# A Minibinder for a DUF6318 Domain-Containing Protein, Mutation by Mutation

The target is a DUF6318 domain-containing protein from an unclassified *Cellulomonas*.

Target sequence: MSPTAAPSSTPASATPTAAAVANPTLGPLPDGVAPARPAALDQPPTLDGAKAVAAYFLLLYPYAYQTGDLSAWNALAHPDCNFCASVRTHVSEATSVGRHTVGGAFTITAVKGTEVTPGKFFDIQVTSEGATSQVVITAGAVVKDQPAGRYESDIVVLFEDGTWRVRGVQPKQAE

Starting binder sequence: DDDEIFDAVEKVLSSMENVSYRLIRDPKGDLFVEINGKTYRIIAYRAGDNILVSIHSEDDDDDPLAVWYVTKDGEVHEIQ

In silico complex, binder last:
């Protein structure tokens, strides 16, 4: 007479495993929350600074798709960075038709690098995981689902005339 | 290993379509390439399992004109 059988459907409440977060600048960040500007942007160039700039730039990627806010992205994009231009175009096109992304937060799990030319040219390798995401229209209807992924990215970071720039990004899906 | 680095540089240069080139090593071991009559500096080094190769104006190695990596399987990928 009171058979309340819970459906055995597994709710998709993936318990958010507190990623073993030792550094809040590595993500994940909540949707729509801009990553904090690293102090390195205002400091003399070092390898550790270039690593921080590269990590910051990658965290801006999901933020840009989530919000349409390209201001920090464009401030770091080198004019010759084709990856940077592609993201700018795709985000602008999505915004123009009332679309944005929900989810897709990045978690950065490793950052390594080399100071190729002292104080000027840095080659940074970032390992990251991207959460699942959905492209939605303004009313919230889902128009596309995008799977989680794991990536190893090479990022060329330059320091030119007192300014950090991302010169190129080569993502590679891991696994 | 200088031989592996040299081979990676050759792989990058040979991947360029319709380009005549001549690789030059000076007595100090610095690498240059002549492409279509102009000389460029090459920086190449092992980065983990890959070799990074960058090309620069002859007198300016601060800002690369292009950057590639070569995998241990010999694949050439430009960082764009």
């Amino acid at each position: 007479m009171s058979p309340t059988a819970a459906p055995s459907s597994t709710p998709a409440s993936a318990t958010p495993t507190a990623a073993a977060v030792a550094n809040p600048t590595l993500g994940p960040l909540p949707d729509g929350v801009a990553p904090a500007r690293p102090a390195a942007l205002d400091q003399p160039p070092t390898l550790d600074g270039a690593k921080a700039v590269a990590a910051y730039f990658l965290l801006l990627y999901p933020y840009a798709y989530q919000t349409g806010d390209l201001s920090a992205w464009n401030a770091l994009a080198h004019p010759d960075c084709n990856f940077c231009a592609s993201v700018r175009t795709h985000v602008s096109e999505a915004t123009s038709v009332g679309r944005h992304t929900v989810g897709g937060a990045f978690t950065i799990t490793a950052v390594k690098g080399t100071e190729v030319t002292p104080g000027k040219f840095f080659d940074i390798q970032v390992t990251s995981e991207g959460a699942t995401s959905q492209v939605v229209i303004t009313a919230g209807a889902v128009v596309k689902d995008q799977p989680a992924g794991r990536y190893e990215s090479d990022i060329v970071v330059l320091f030119e005339d007192g300014t950090w720039r991302v010169r190129g990004v080569q993502p590679k899906q891991a696994e | 290993d200088d031989d592996e680095i040299f081979d990676a540089v050759e792989k990058v240069l040979s991947s360029m379509e319709n380009v005549s080139y001549r690789l030059i090593r000076d007595p100090k071991g610095d690498l240059f390439v002549e492409i279509n009559g102009k000389t460029y500096r090459i920086i190449a080094y092992r980065a983990g399992d890959n070799i990074l190769v960058s090309i620069h104006s002859e007198d300016d190695d601060d800002d690369p004109l292009a950057v590639w990596y070569v995998t241990k399987d010999g694949e050439v990928h430009e960082i764009q």

Every structure and every outcome described here was computed by a model; none was measured in a laboratory.

## Trial 1: N50R and L65Y

We began with two mutations on neighbouring strands of the binder. N50, on strand 4, had no steady contact with the target. L65, on strand 5, made a hydrogen bond to the target's R167 through its backbone. What would you expect from a large charged side chain at 50 and an aromatic one at 65?

The double mutant was predicted to bind more tightly than the starting design, and it became the template. R50 now formed a salt bridge with the target's D154, while Y65 kept the same backbone bond to R167. In the loop, binder residue D62 lost its packing on T117. The likely reason for the gain is the positive arginine facing a negative aspartate, though the two mutations were not separated.

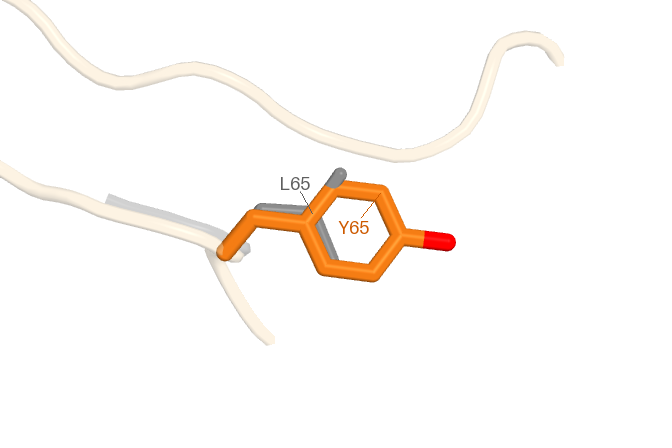
Close-up of L65Y, with the old side chain in gray and the new one in orange; target residues would be blue, but none is close enough to be drawn. Throughout, dashed lines are the polar contacts of just the one model drawn; only those that persist from model to model count as bonds in the text.

## Trial 2: L52F and D61E

L52, on strand 4 of the binder, packed on the target's D123. D61, in the loop before strand 5, made a backbone hydrogen bond to T117. Here leucine became phenylalanine, and aspartate became the slightly longer glutamate.

This pair was predicted to bind about as tightly as the template, which stayed as it was. F52 reached both D123 and D154, and E61 kept its backbone bond to T117. Elsewhere, V67 of the binder lost its packing on the target's F121. Perhaps the larger ring's extra contact was offset by that loss.

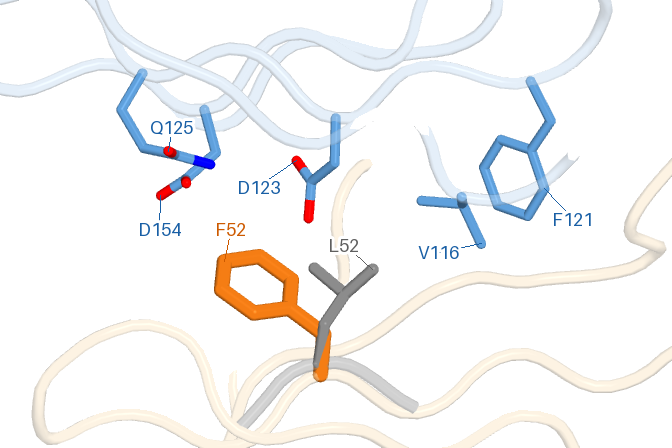
Close-up of L52F, with target residues V116, F121, D123, Q125 and D154 drawn.

## Trial 3: E78D

Now a single mutation, and a small one on paper: the charge stays and the side chain gets shorter. E78 sits on strand 6 of the binder, where it made only slight contact with the target's Q170.

D78 was predicted to bind far more weakly, so the template did not change. The model found no arrangement of the two proteins that it could trust, which leaves no new contacts to read. The old contact was too slight to explain so large a drop, and the cause remains open.

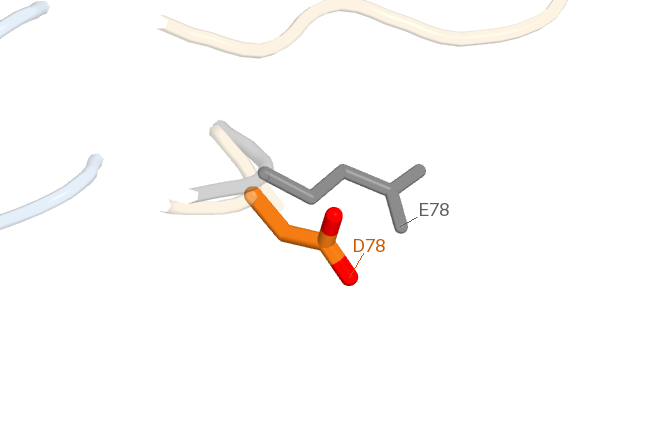
Close-up of E78D, with no target residue close enough to be drawn.

## Trial 4: D62I and D63S

Two neighbouring loop aspartates changed together. D62 packed on the target's K120 and formed a salt bridge with it. D63 sat near E160, a residue with the same negative charge. One mutation removed an attraction, the other a repulsion.

The result was predicted to be level with the template, which was kept. I62 packed on K120 and E160, and S63 lightly touched H78, L158 and E160. D61 gained packing on T117, and P64 gained packing and a backbone hydrogen bond to R167. Against that, V67 lost F121 and V156, and Y69 lost D154. A plausible reading is that the lost salt bridge and the relieved repulsion roughly cancelled.

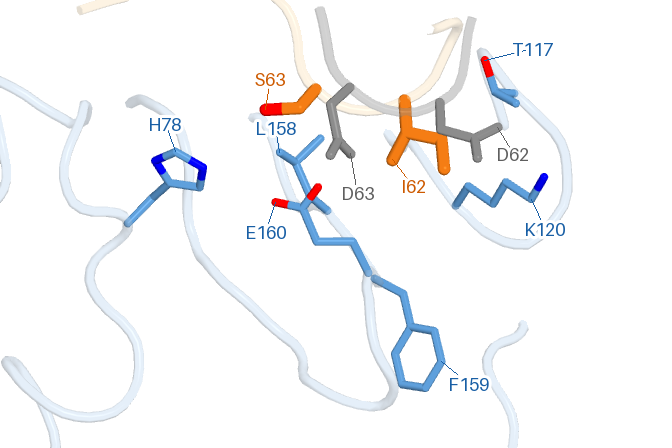
Close-up of D62I and D63S, with target residues H78, T117, K120, L158, F159 and E160 drawn.

## Trial 5: D61T, D63N and Y65L

Back on the template from the first trial, three positions changed. D61 held T117 through its backbone, D63 faced the like charge of E160, and Y65 held R167 through its backbone. The mutations removed two negative charges from the loop and returned position 65 to leucine.

The triple mutant was predicted to bind more tightly, and it became the new template. T61 and L65 kept their backbone bonds, and N63 rested lightly against L158 and E160. D62 lost its salt bridge with K120 but still packed on it. Swapping a charged aspartate for neutral asparagine beside E160 probably helped, although three mutations share the credit.

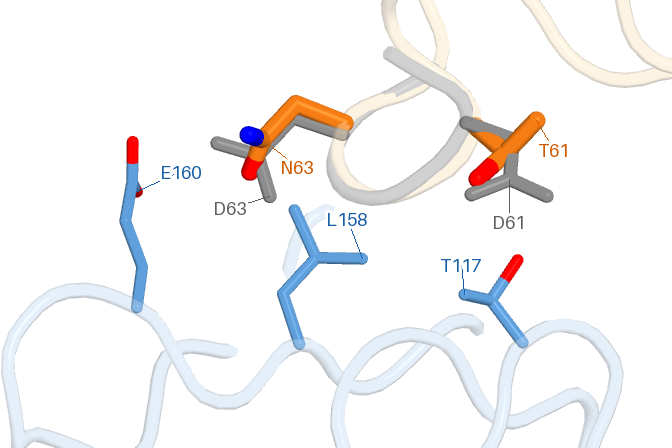
Close-up of D63N and D61T, with target residues T117, L158 and E160 drawn.

## Trial 6: D62V

Position 62 came up again, this time alone. In the new template, D62 packed on the target's K120. Valine is neutral, water-averse and branched.

D62V was predicted to bind more weakly, and the template stood. V62 still packed on K120, N63 gained a hydrogen bond to E160, and P64 gained a backbone bond to R167. Yet V67, on strand 5, lost its packing on both F121 and V156. That lost greasy contact may be part of the cost.

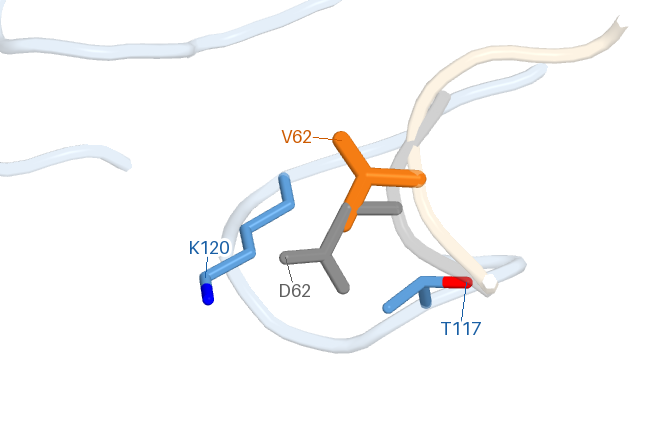
Close-up of D62V, with target residues T117 and K120 drawn.

## Trial 7: L52I and Y69Q

These two mutations sat on adjacent binder strands. L52 packed on the target's D123, and Y69, on strand 5, packed on D154 and Q170. Isoleucine keeps leucine's size but changes its shape; glutamine replaces an aromatic ring with a polar amide.

The pair was predicted to bind far more weakly, and the template was retained. No dependable pose emerged, so the new contacts are unknown. Losing the broad tyrosine ring is one likely factor, but L52I cannot be ruled out.

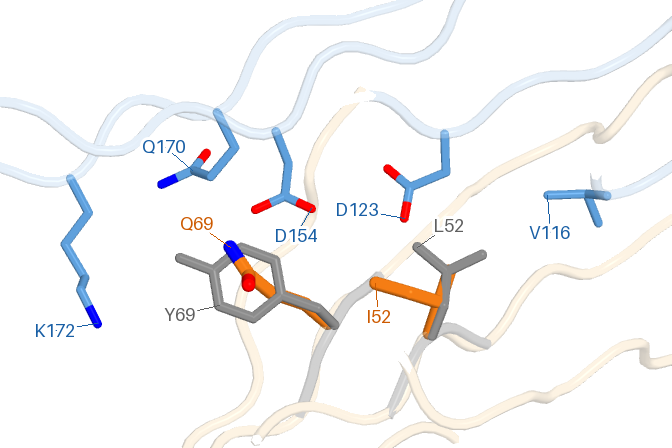
Close-up of Y69Q and L52I, with the variant laid onto the earlier design's pose and target residues V116, D123, D154, Q170 and K172 drawn.

## Trial 8: E17K and W68F

Neither of these binder residues had a steady contact with the target. E17 lies in a loop, and W68 lies on strand 5. One mutation reversed a charge; the other exchanged one aromatic residue for a smaller one.

Predicted binding was essentially unchanged, and the template carried on. K17 and F68 made no steady contact either. The one difference at the interface was a new hydrogen bond from Y45 to the target's D123. The flat result fits two positions that do not touch the target.

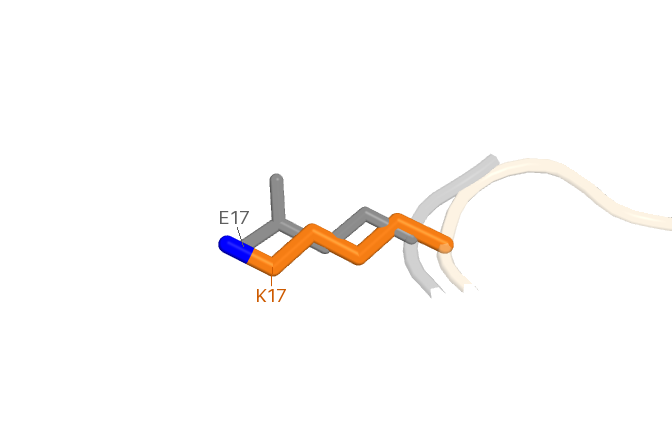
Close-up of E17K, with no target residue close enough to be drawn.

## Trial 9: A66N and Y69E

Strand 5 again. A66 lightly touched the target's R167, and Y69 packed on D154 and Q170. The first mutation added a polar side chain, and the second replaced the tyrosine with a negatively charged residue.

This version was predicted to bind far more weakly, leaving the template in place. Once more there was no reliable pose to examine. Glutamate would bring a negative charge towards the negative D154, which probably hurt, but A66N may have contributed.

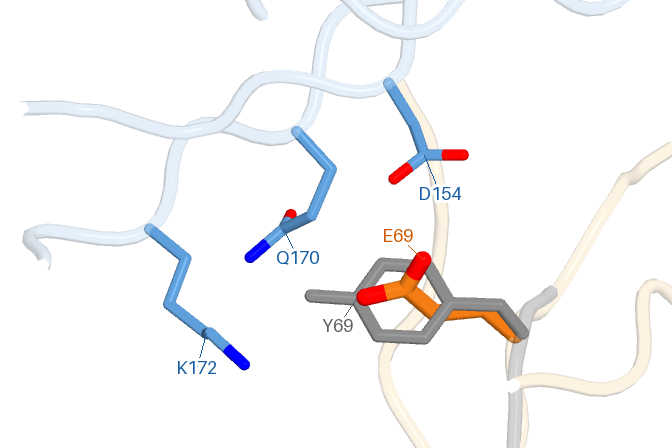
Close-up of Y69E, with the variant laid onto the earlier design's pose and target residues D154, Q170 and K172 drawn.

## Trial 10: N63D

This trial put a single question to the loop. N63 rested lightly against the target's L158 and E160, and the mutation restored the aspartate of the starting design.

D63 was predicted to bind more weakly than N63, so asparagine stayed in the template. The aspartate again sat close to E160, like charge beside like charge. Because nothing else changed, this drop belongs to position 63, and repulsion is the natural inference.

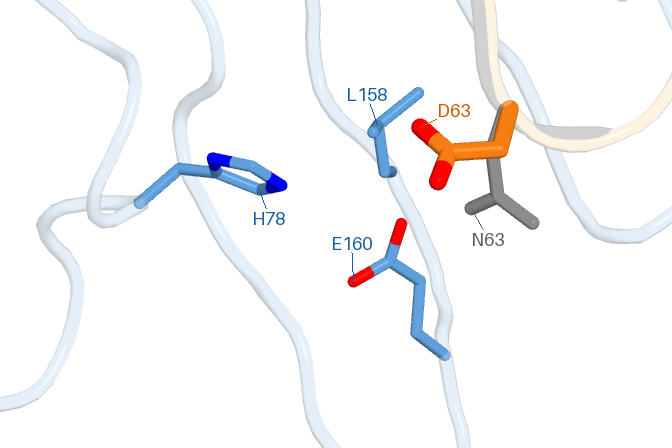
Close-up of N63D, with target residues H78, L158 and E160 drawn.

## Trial 11: Y45I, R50K and P64E

Three contact positions changed at once. Y45, on strand 3, packed on the target's T114 and V116. R50 formed salt bridges with E152 and D154. P64, in the loop, packed on F121 and L158.

The combination was predicted to bind far more weakly, and the template held. I45 kept only V116, and K50 kept only the bridge to D154. E64 formed a salt bridge with R167 and packed on it and L158, but also lay near the like-charged E160. L52 gained V116, and D62 regained its K120 salt bridge; T61 lost its backbone bond to T117, V67 lost V156, and I79 lost D154. The glutamate's closeness to E160 may have hurt, but the three mutations cannot be untangled.

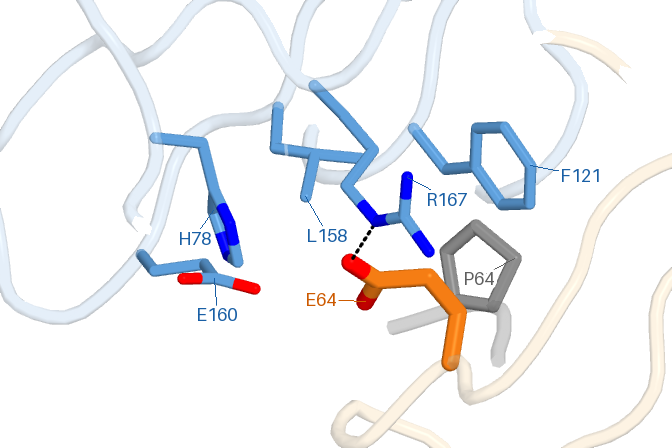
Close-up of P64E, with target residues H78, F121, L158, E160 and R167 drawn.

## Trial 12: D62G

Position 62 returned, again alone. D62 still packed on the target's K120, and glycine would remove the side chain altogether.

D62G was predicted to bind more tightly and became the template. G62 lay lightly against T117, K120, F121 and L158, and N63 gained a hydrogen bond to E160. That bond cannot be the whole story, since it also appeared with the weaker V62. A better inference is that this tight spot in the loop favors the smallest residue.

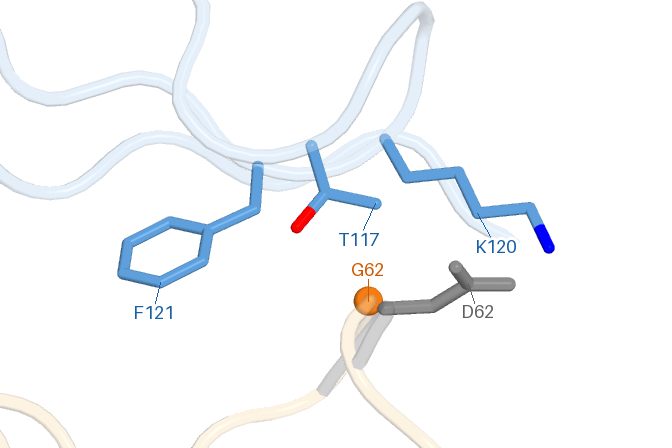
Close-up of D62G, with target residues T117, K120 and F121 drawn.

## Trial 13: A47Y, T61H and V67M

A47, on strand 3, lightly touched the target's D123. T61 held T117 through its backbone, and V67 packed on F121 and V156. All three received larger side chains.

The trio was predicted to bind far more weakly, and the template was unchanged. Y47 did find partners: it packed on G113, T114 and Q125, and hydrogen-bonded to the backbone of G113. H61 kept the bond to T117. M67 packed on V156 and R167 but no longer on F121, a loss that may have mattered more than the contacts gained.

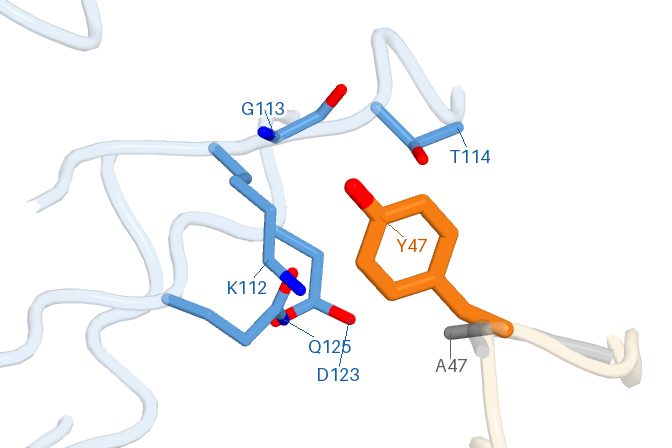
Close-up of A47Y, with target residues K112, G113, T114, D123 and Q125 drawn.

## Trial 14: G62T

With glycine now in the template, lightly touching T117, K120, F121 and L158, this trial put a small polar side chain back at position 62.

G62T was predicted to bind far more weakly, and glycine stayed. T62 packed on the target's K120 and E160. Next to it, N63 exchanged its hydrogen bond to E160 for one to R167 and packed on L158. More contact at 62 did not mean better predicted binding, which again suggests that side-chain bulk is unwelcome there.

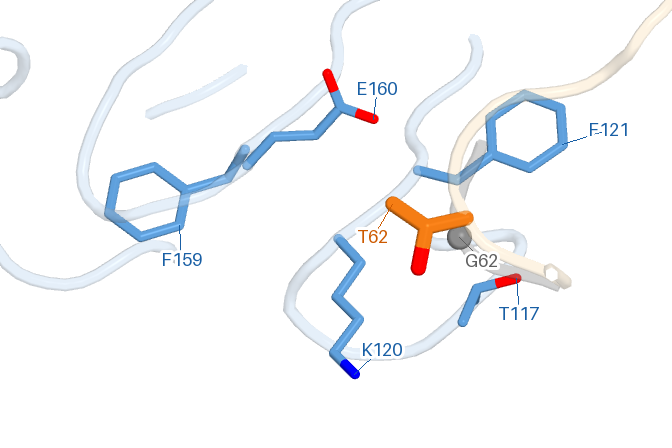
Close-up of G62T, with target residues T117, K120, F121, F159 and E160 drawn.

## Trial 15: Y45V and A47S

Both mutations fell on strand 3. Y45 packed on the target's T114 and V116, and A47 lightly touched D123. The first traded an aromatic ring for a compact greasy side chain; the second added a small hydroxyl group.

The pair was predicted to bind more tightly and became the template. V45 kept V116 and gave up T114. S47 packed on T114, hydrogen-bonded to T114 and D123, and made a backbone bond to Q125. L52 also gained packing on V116 and F121. Serine's small polar side chain probably suits these polar neighbours, though Y45V shares the credit.

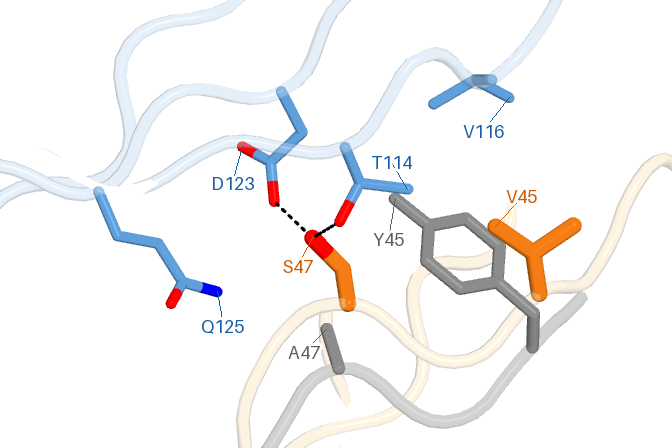
Close-up of Y45V and A47S, with target residues T114, V116, D123 and Q125 drawn.

## Trial 16: G48A and T61N

G48, in the loop after strand 3, lightly touched the target's T114 and Q125. T61 held T117 through its backbone. Each mutation enlarged the side chain a little.

Predicted binding did not move, and the template was kept. A48 packed on Q125. N61 kept its backbone bond, packed on T117 and gained a hydrogen bond to K120, while N63 packed on E160. S47, however, lost its packing on T114 and its backbone bond to Q125. Gains and losses may simply have balanced.

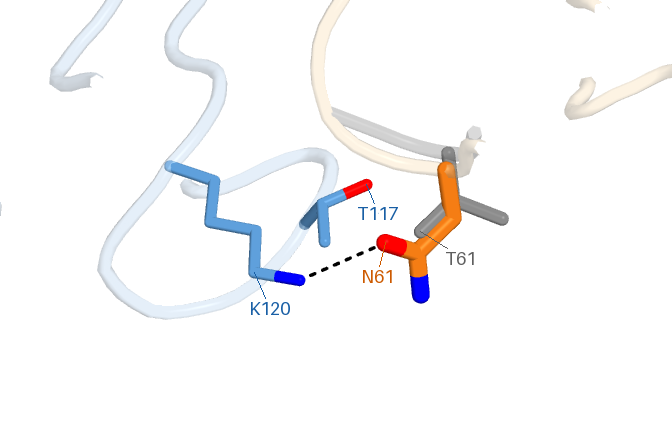
Close-up of T61N, with target residues T117 and K120 drawn.

## Trial 17: G62N, P64Q and I79M

G62 lightly touched T117, K120, F121 and L158. P64 packed on F121 and L158 and held R167 through its backbone. I79, near the binder's end, packed on D154, V156, G168, V169 and Q170.

This triple mutant was predicted to bind far more weakly, so the template remained. N62 lightly touched K120 and E160. Q64 kept F121 and the backbone bond but lost L158; M79 gained R167 but lost D154 and Q170. S47 and Y69 gained contact with D123, while S47 lost its bond to Q125, L52 lost V116, and T61 lost its bond to T117. Polar glutamine in place of greasy proline is one plausible cost among several.

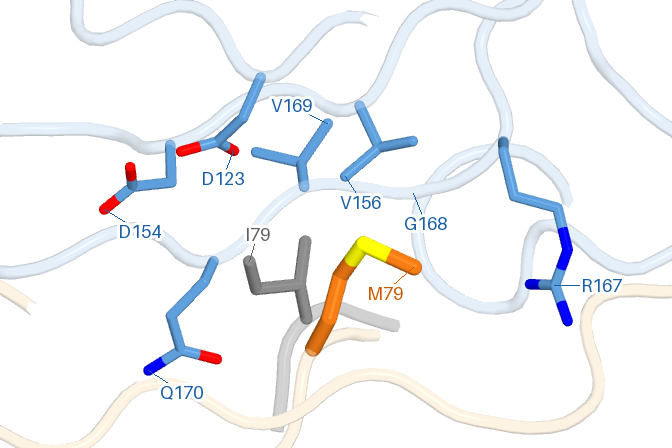
Close-up of I79M, with target residues D123, D154, V156, R167, G168, V169 and Q170 drawn.

## Trial 18: N63S, V67F and Q80L

N63 hydrogen-bonded to the target's E160, V67 packed on F121, and Q80, the binder's last residue, paired backbone to backbone with N82 and F83.

The three together were predicted to bind far more weakly, and the template was not replaced. S63 kept a hydrogen bond to E160. F67 packed on V156, R167 and G168 instead of F121. L80's backbone paired with V169 rather than N82 and F83, and I79 lost D154. The larger ring at 67 may have fitted poorly beside F121, but Q80L could matter as much.

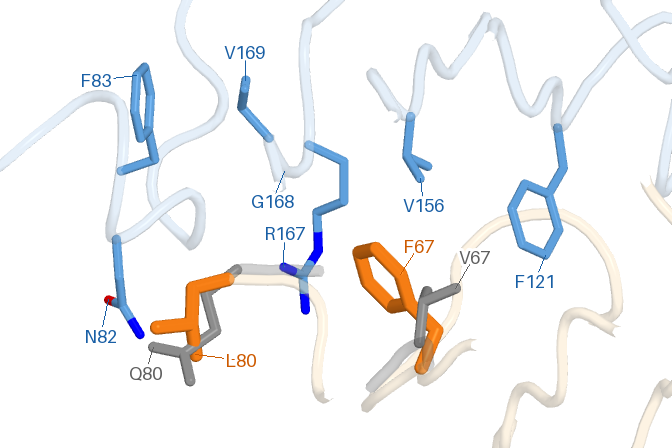
Close-up of Q80L and V67F, with target residues N82, F83, F121, V156, R167, G168 and V169 drawn.

## The Best Design

The best design was the template set by Y45V and A47S. Compared with the start, it carries Y45V, A47S, N50R, D61T, D62G and D63N, and it was predicted to bind far more tightly.

Best binder sequence: DDDEIFDAVEKVLSSMENVSYRLIRDPKGDLFVEINGKTYRIIAVRSGDRILVSIHSEDDTGNPLAVWYVTKDGEVHEIQ

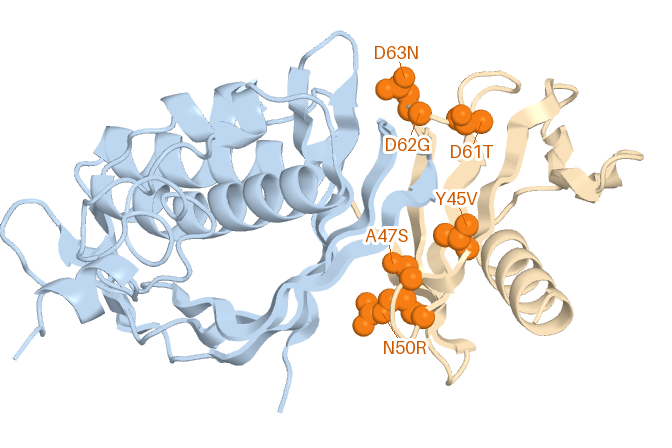
The whole final complex, with the target in pale blue, the binder in pale orange, and side chains that differ from the start shown as orange spheres.

## What This Target Wants from a Binder

The predictions favor a binder that matches a mixed surface: greasy patches around the target's V116, F121, V156 and L158, set among charged residues.

For the greasy patches, they favor compact side chains: V45, L52, P64, V67 and I79. Larger or more polar replacements at 64, 67 and 79 all came in much weaker combinations, so the blame is shared. Position 52 was more tolerant, as L52F changed little.

Charge needs care. An arginine at 50 can pair with D154, while an aspartate at 63 sits badly beside E160; the single mutation N63D makes that the clearer lesson. Y69 appears worth keeping, since both glutamine and glutamate there accompanied large predicted losses, each with a partner mutation.

In the loop, glycine at 62 has the firmest support: it beat aspartate, and adding threonine was costly. On strand 3, a small polar serine at 47 looks suitable, while tyrosine appeared only in a losing trio.

Some positions work through their backbone. Residues 61 and 65 usually kept their bonds to T117 and R167 whatever their side chain, so the strand and loop should hold their course. E78 is best left alone, even though its contacts do not explain why. Above all, the predictions favor fit over contact count: several mutations gained contacts and were still expected to bind more weakly.